Designing an antibody Fv against redox-active disulfide protein 2

The target, redox-active disulfide protein 2 or one domain of it: MNIQVIGTGCPTCKTLLERTKEAVKLLGVSAEIEYITDVERIVAMGIMHSPVLVIDEKPVLVGSLPSIDKIKDLIQQAG

The starting Fv, with each chain numbered sequentially: VH: DVQLQESGPGLVKPSQSLSLTCSVTGYSGTGLYIWSWIRQFPGNKLEWMGYIFLGRYKAFNPSLKSRFSITRDTSKNQFFLKLNSVTTEDTATYYCTRENFDGGETDFWGQGTSVTVSS VL: DIQLTQTTSSLSASLGDRVTISCRASQDIYNNLNWYQQKPDGTVKLLIYYASSLRSGVPSRFTASGSGRDYSLAISNLEQEDIATYFCQQPYSKYWTFGGGTKLEIK

In silico complex, binder last:
Amino acid sequence: MNIQVIGTGCPTCKTLLERTKEAVKLLGVSAEIEYITDVERIVAMGIMHSPVLVIDEKPVLVGSLPSIDKIKDLIQQAG
Amino acid sequence: DVQLQESGPGLVKPSQSLSLTCSVTGYSGTGLYIWSWIRQFPGNKLEWMGYIFLGRYKAFNPSLKSRFSITRDTSKNQFFLKLNSVTTEDTATYYCTRENFDGGETDFWGQGTSVTVSS
Amino acid sequence: DIQLTQTTSSLSASLGDRVTISCRASQDIYNNLNWYQQKPDGTVKLLIYYASSLRSGVPSRFTASGSGRDYSLAISNLEQEDIATYFCQQPYSKYWTFGGGTKLEIK
Repeated sequence: MNIQVIGTGCPTCKTLLERTKEAVKLLGVSAEIEYITDVERIVAMGIMHSPVLVIDEKPVLVGSLPSIDKIKDLIQQAG
Repeated sequence: DVQLQESGPGLVKPSQSLSLTCSVTGYSGTGLYIWSWIRQFPGNKLEWMGYIFLGRYKAFNPSLKSRFSITRDTSKNQFFLKLNSVTTEDTATYYCTRENFDGGETDFWGQGTSVTVSS
Repeated sequence: DIQLTQTTSSLSASLGDRVTISCRASQDIYNNLNWYQQKPDGTVKLLIYYASSLRSGVPSRFTASGSGRDYSLAISNLEQEDIATYFCQQPYSKYWTFGGGTKLEIK
């Protein structure tokens, strides 16, 4: 399972990254997490709000910061 | 406090171009912001028209992209809409908005300006 | 394009009532659904983001839920200032779309 956390390095973006790491840990799933902060790359992906959570090539969260429990749900729905 | 105000003509003839200005006050000049135009038709339907980000990244509603443009003048704290070849179907209230690129709680909407397209 | 459908275009209710406004997306949007309030004077403000998260300063009598394609906004203990039109909006795709709106009147 591939997970991308996308953001400009703002506090909200960093919080999403940490909550995503915790959600993966709590679920015990095998996932690779990439943190993407390059604005040119982000815009080239068609993303115009941050933070974004992408699971297996699918943006599942745009411009929001959910609880760890909601992130766990998103990961399980992808699995 | 950030405030946005739309201005421009209230009446435009068919086949002409509509030009609107969004003036921004209370803006610090820092941050990553998305500047958008949204319009509301008679009967309350809202349509996102498009945005500009970092002065060069733009996205437009596909139904409008050949007729619609956004530009920004940071020295005057303004951004602009131009809509070419208008018809009576472009009659609407036009809003300008600002949103943070980073995170989701904040947006600001102007008060709206009414535009009628009529001969 | 992601279509958002609010099948109820207007509602009438009494002060103190609870009302629910529905929004259905044409595809799964993974809870990426916002709710906006437009007052009669045209003022628009964000109430709810990410399906259920309340914006700072919005009264707790506003709640929202949903997942997949089906989302709802509930307003409890209706007050006079709740007279407004309520729109759902999705920021999931780069082509943002709105629902058709639900006008709330209080009698």

All structures and binding outcomes here were computed by a model, and none was measured.

The first trial put isoleucine in place of heavy-chain Tyr51 and proline in place of heavy-chain Leu54, both in CDR-H2. The tyrosine had packed against the target's Met48, while the leucine only grazed its Val39. Under these replacements, predicted affinity went down, and the starting design remained the running best. No reliable pose emerged. Isoleucine may have covered the methionine less well than a ring did, or proline may have distorted the loop.

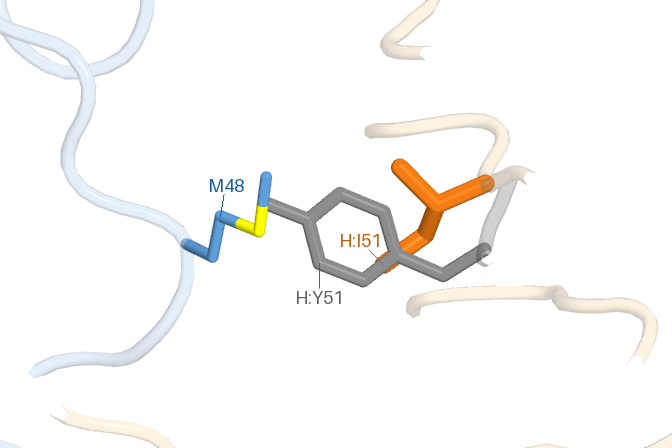
Isoleucine in place of heavy-chain Tyr51 near the target's Met48, with the old side chain gray, the new one orange and the target blue. Throughout, dashed lines are the polar contacts of just the one model drawn; the text counts only contacts that most of the models share.

The second trial put serine in place of heavy-chain Leu54, beside the target's Val39, and glutamate in place of light-chain Tyr92. This CDR-L3 tyrosine had rested on the target's Pro59 and hydrogen-bonded to its backbone. Predicted binding was far worse, and the model could not place the variant with confidence. A carboxylate is a poor substitute for a ring on a nonpolar surface, although the serine may also have contributed.

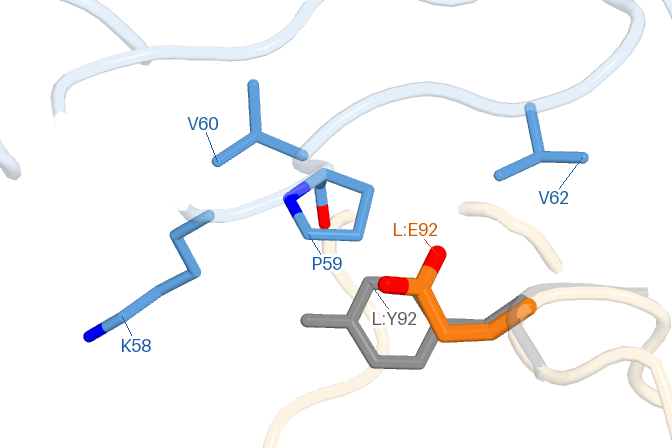
Glutamate in place of light-chain Tyr92, overlaid on the earlier pose with the target's Lys58, Pro59, Val60 and Val62.

The third trial put serine in place of heavy-chain Phe53, lysine in place of light-chain Tyr50 and tryptophan in place of light-chain Tyr92. The old residues had lain against the target's Val43, its Leu61, Ser64 and Lys70, and its Pro59, respectively. Given these replacements, the variant was expected to fall far short of the running best. Its pose was uncertain, but removing two packing rings and bringing a positive charge near the target's Lys70 were both plausible costs.

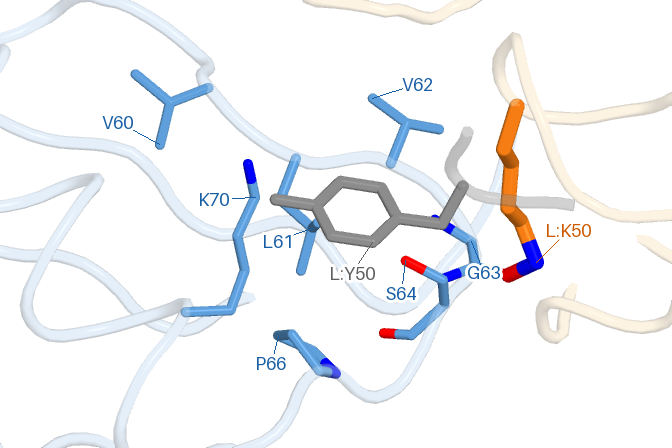
Lysine in place of light-chain Tyr50, with the target's Val60 through Ser64, Pro66 and Lys70.

The fourth trial put phenylalanine in place of heavy-chain Tyr57, leucine in place of light-chain Tyr30 and threonine in place of light-chain Pro91. On the target, the first tyrosine had hydrogen-bonded to Glu40 and packed on Glu40 and Val43. The second had hydrogen-bonded to Lys58 and packed on Lys58 and Val60, while the proline brushed His49 and Val62. Relative to the running best, predicted affinity was raised, and all three replacements were carried forward. Heavy-chain Phe57 and light-chain Leu30 gave up the hydrogen bonds but kept the valine contacts. Light-chain Thr91 packed on the target's His49 and formed a backbone hydrogen bond with it. Packing may have mattered more than the tyrosine hydroxyls, though no single replacement could be credited.

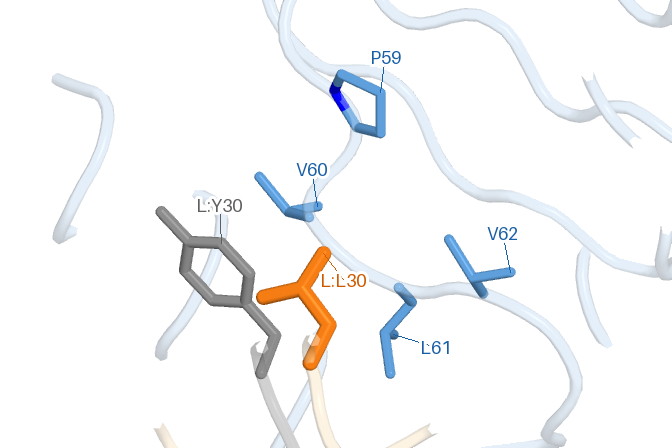
Leucine in place of light-chain Tyr30, with the old binder overlaid on the new pose beside the target's Pro59 through Val62.

The fifth trial put asparagine in place of heavy-chain Phe53, which packed on the target's Val43 and Met48, and isoleucine in place of heavy-chain Glu99, which hydrogen-bonded to its His49. The computed verdict was a large loss, with no dependable pose. As in the third trial, a small polar residue had displaced this ring, suggesting that the hydrophobic patch needed cover. The isoleucine, unable to hydrogen-bond through its side chain, could have added to the cost.

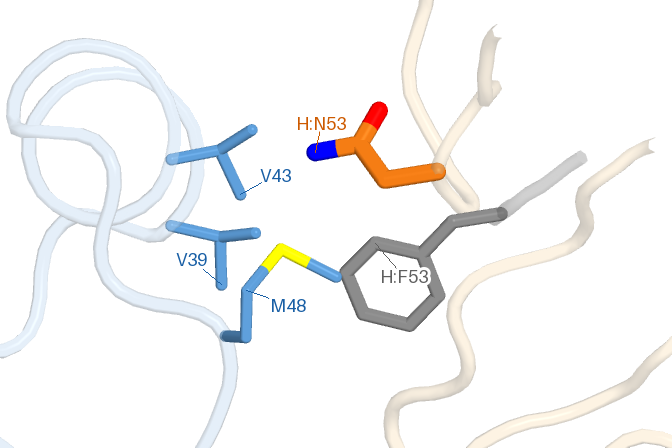
Asparagine in place of heavy-chain Phe53, with the target's Val39, Val43 and Met48.

The sixth trial put tyrosine back in place of heavy-chain Phe57, which lay on the target's Glu40 and Val43, and arginine in place of light-chain Leu30, which lay on its Val60. In terms of predicted binding, this was a step backward. The tyrosine regained its hydrogen bond to the target's Glu40, but the arginine left Val60 and only skimmed Lys58, a like charge. Light-chain Tyr50 and Thr91 also lost their hydrogen bonds to the target. The restored hydroxyl apparently could not offset these losses.

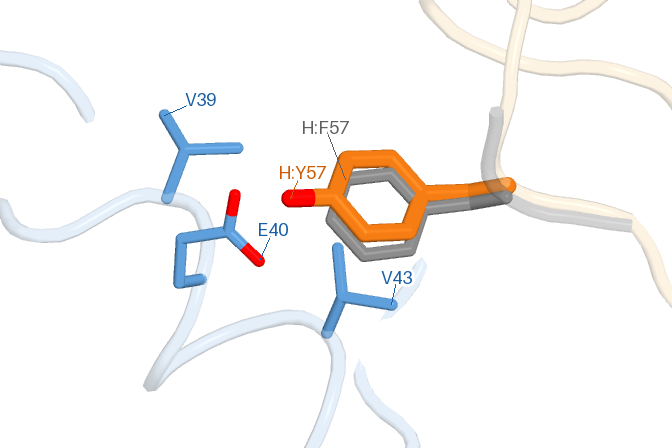
Tyrosine in place of heavy-chain Phe57, with the target's Val39, Glu40 and Val43.

The seventh trial put methionine in place of heavy-chain Ile34 and phenylalanine in place of both light-chain Asn32 and Tyr50. The isoleucine had touched the target's Met48, the asparagine had hydrogen-bonded to the backbone of its Val62, and the tyrosine to its Ser64. Under these replacements, modelled affinity dropped sharply, and no convincing pose was found. Phenylalanine's side chain could supply neither hydrogen bond, so this stretch of the target may need polar partners, though the methionine's effect was not separable.

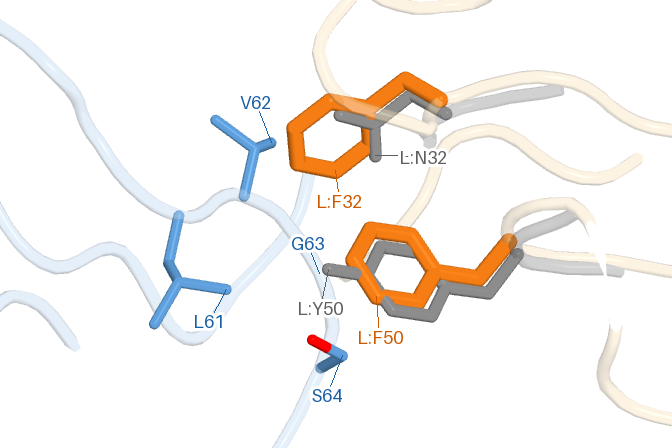
Phenylalanine in place of light-chain Asn32 and Tyr50, overlaid on the earlier pose with the target's Leu61 through Ser64.

The eighth trial put histidine in place of heavy-chain Asn100, aspartate in place of heavy-chain Gly103 and isoleucine in place of light-chain Leu30. On the target, the asparagine had grazed His49, the glycine had shared a backbone hydrogen bond with Ser50, and the leucine had packed on Val60. Predicted binding was essentially unaffected, and the running best stood. Neither new heavy-chain residue held a steady contact, while the isoleucine lay on the target's Pro59 and Val60. Either branched hydrocarbon seemed able to serve there.

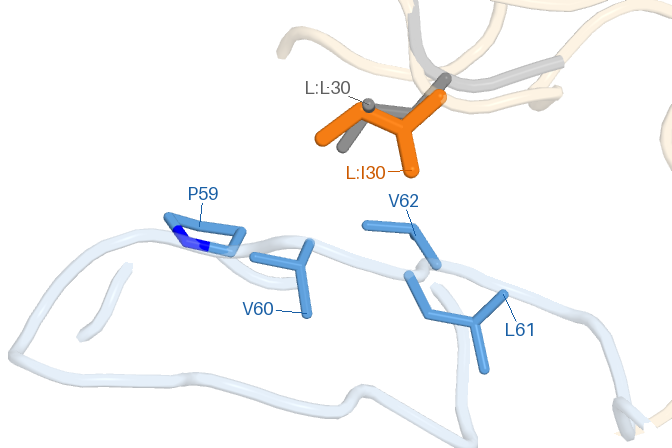
Isoleucine in place of light-chain Leu30, with the target's Pro59 through Val62.

The ninth trial put arginine in place of heavy-chain Phe101 and proline in place of light-chain Leu30, the partner of the target's Val60. From CDR-H3, the phenylalanine had nestled among the target's Thr8, Met48, His49 and Ser50, pairing with the backbone of Ser50. The variant was expected to bind far less well than the running best, and it had no trustworthy pose. Burying a charge where the ring had been was probably costly, and proline may have strained CDR-L1.

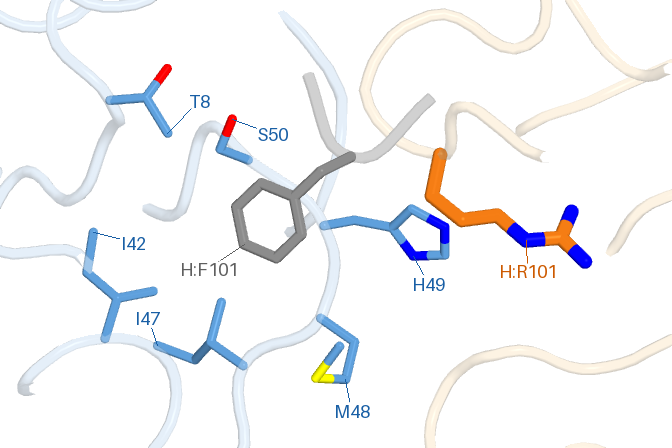
Arginine in place of heavy-chain Phe101, overlaid on the earlier pose with the target's Thr8, Ile42 and Ile47 through Ser50.

The tenth trial put glutamate in place of heavy-chain Tyr51 and leucine in place of heavy-chain Phe101. Both rings had pressed on the target's Met48, with the phenylalanine also reaching Thr8, His49 and Ser50. Predicted affinity was greatly lowered, and the binder's position was unresolved. The methionine had lost two aromatic neighbors to an acid and a smaller hydrocarbon, which likely left it poorly enclosed.

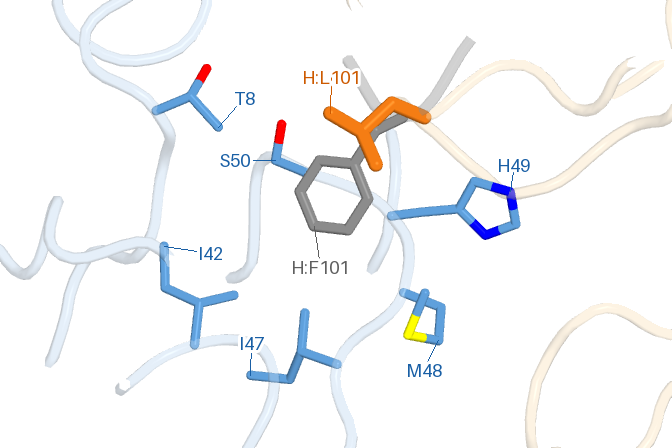
Leucine in place of heavy-chain Phe101, overlaid on the earlier pose with the target's Thr8, Ile42 and Ile47 through Ser50.

The eleventh trial put phenylalanine in place of light-chain Tyr92, which by then packed on the target's Val62, and threonine in place of light-chain Ser93, which had no steady contact. The computed verdict was a gain, and this became the running best. The new ring stayed on the target's Val62, the threonine brushed its Gly46, and light-chain Lys94 gained a backbone hydrogen bond to that glycine. CDR-L3 may have seated more favorably, although light-chain Thr91 and heavy-chain Asp102 lost hydrogen bonds to the target's His49 and Ser50.

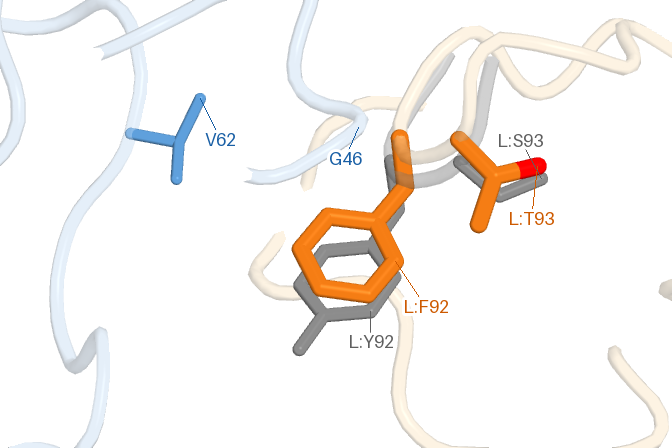
Phenylalanine in place of light-chain Tyr92 and threonine in place of light-chain Ser93, with the target's Gly46 and Val62.

The twelfth trial put serine in place of heavy-chain Glu99, lysine in place of heavy-chain Thr106 and aspartate in place of light-chain Asn31. Only the glutamate had touched the target, now just lightly at His49. In terms of predicted binding, this was an improvement, and all three were kept. None of the new residues made a steady contact, so any benefit was probably indirect. Heavy-chain Phe101 reached the target's Val43, and light-chain Asn32 and Thr91 recovered hydrogen bonds with its Val62 and His49.

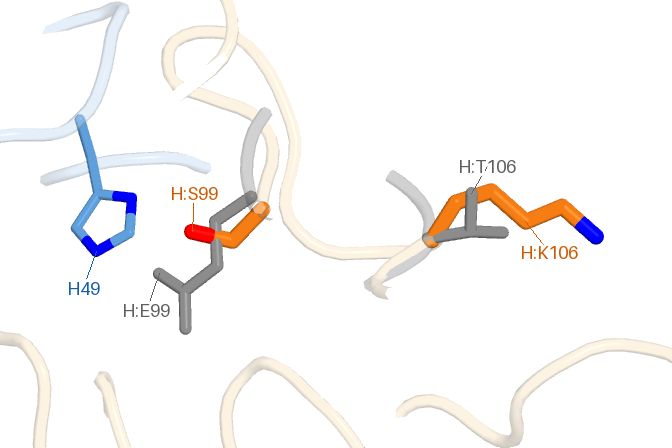
Serine in place of heavy-chain Glu99 and lysine in place of heavy-chain Thr106, with the target's His49.

The thirteenth trial put tyrosine in place of heavy-chain Ile34, which packed on the target's Met48, and proline in place of heavy-chain Asp102, which skimmed its Thr8 and Ser50. Under these replacements, predicted affinity fell steeply, and the model settled on no firm pose. The tyrosine may have crowded the methionine, or the proline may have bent the loop carrying heavy-chain Phe101.

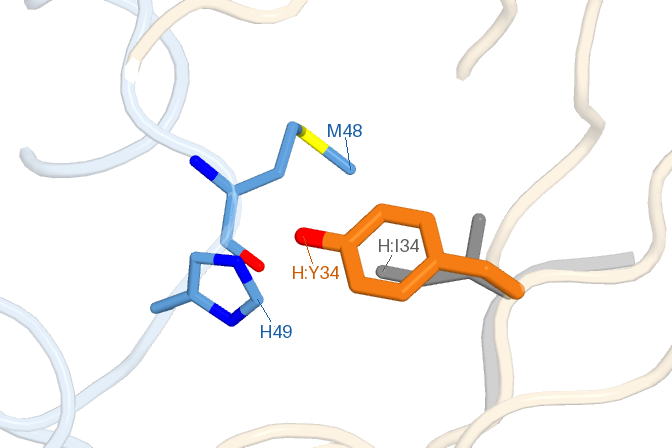
Tyrosine in place of heavy-chain Ile34, overlaid on the earlier pose with the target's Met48 and His49.

The fourteenth trial put aspartate in place of both heavy-chain Asn100 and Gly103, which lightly touched the target's His49 and Ser50, respectively. Predicted binding was better, and the variant became the running best. Neither aspartate held a steady contact, so the contacts did not explain the gain. Heavy-chain Asp103 had also appeared in the neutral eighth trial, but with different companions, leaving its own contribution uncertain.

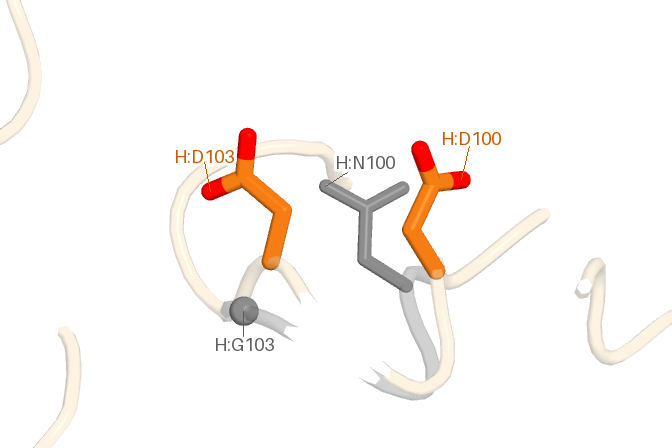
Aspartate in place of heavy-chain Asn100 and Gly103, with no target residue close enough to draw.

The fifteenth trial put histidine in place of heavy-chain Leu54, isoleucine in place of heavy-chain Arg56 and leucine in place of heavy-chain Phe101. On the target, the old leucine had grazed Val39 and the arginine had formed a salt bridge with Glu40. The phenylalanine now spanned Thr8, Val39, Ile42, Val43, Met48, His49 and Ser50. The variant was expected to trail the running best by a wide margin. The histidine still grazed the target's Val39, but the salt bridge was gone. The new leucine kept the backbone bond to the target's Ser50 yet packed only on Met48 and His49. An underfilled pocket and a lost charge pair probably shared the cost.

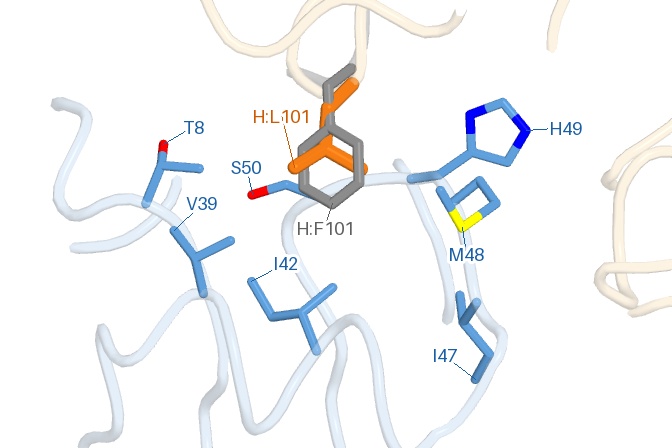
Leucine in place of heavy-chain Phe101, with the target's Thr8, Val39, Ile42 and Ile47 through Ser50.

The sixteenth trial put asparagine in place of heavy-chain Phe57, which lay on the target's Glu40 and Val43, and arginine in place of light-chain Tyr50, which lay on its Gly63 and Ser64 and hydrogen-bonded to the serine. Relative to the running best, predicted affinity was lowered. The asparagine hydrogen-bonded to the target's Glu40 and still touched Val43, while the arginine kept the packing contacts and bonded to the backbone of Gly63 instead. These polar contacts seemingly did not repay the loss of two rings.

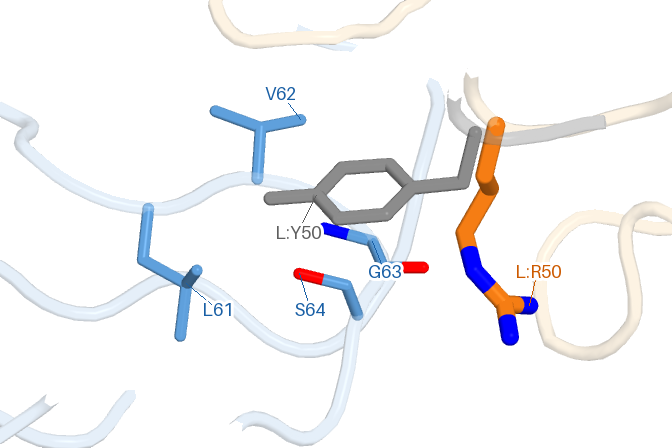
Arginine in place of light-chain Tyr50, with the target's Leu61 through Ser64.

The overall best design came from the fourteenth trial and was predicted to bind far better than the start, with a confidently modelled interface. It carried heavy-chain Phe57, Ser99, Asp100, Asp103 and Lys106, and light-chain Leu30, Asp31, Thr91, Phe92 and Thr93.

Its sequence: VH: DVQLQESGPGLVKPSQSLSLTCSVTGYSGTGLYIWSWIRQFPGNKLEWMGYIFLGRFKAFNPSLKSRFSITRDTSKNQFFLKLNSVTTEDTATYYCTRSDFDDGEKDFWGQGTSVTVSS VL: DIQLTQTTSSLSASLGDRVTISCRASQDILDNLNWYQQKPDGTVKLLIYYASSLRSGVPSRFTASGSGRDYSLAISNLEQEDIATYFCQQTFTKYWTFGGGTKLEIK

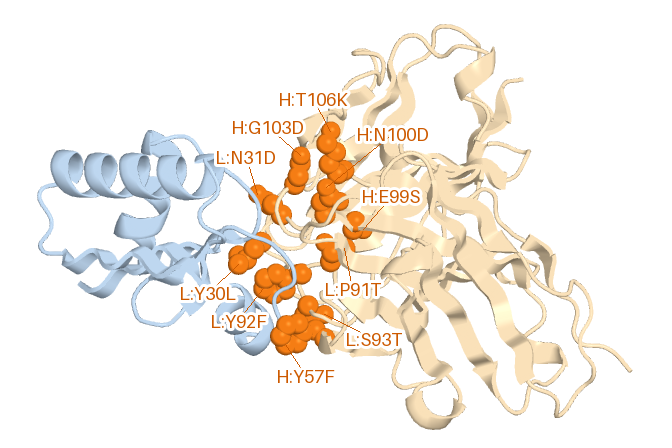
The final complex, with the target pale blue, the binder pale orange and side chains that differ from the start as orange spheres.

For this target, the predictions favored hydrophobic cover around Met48 and the helix bearing Val39 and Val43. Heavy-chain Phe101 was central, filling that pocket while pairing with the backbone of the target's Ser50. Heavy-chain Ile34, Tyr51 and Phe53 enclosed the methionine, Phe57 lay along the helix, and Arg56 supplied a positive partner for the target's Glu40.

On the light chain, the predictions favored a branched hydrocarbon at position 30 against the target's Val60, along with well-placed polar groups: light-chain Asn32 for the backbone of the target's Val62, light-chain Tyr50 for its Ser64, light-chain Thr91 for its His49, and the backbone of light-chain Lys94 for its Gly46. They disfavored variants that traded packing rings for smaller or charged side chains, enlarged heavy-chain Ile34, or introduced proline into contact loops. Since every trial combined replacements, these remain inferred preferences rather than isolated effects.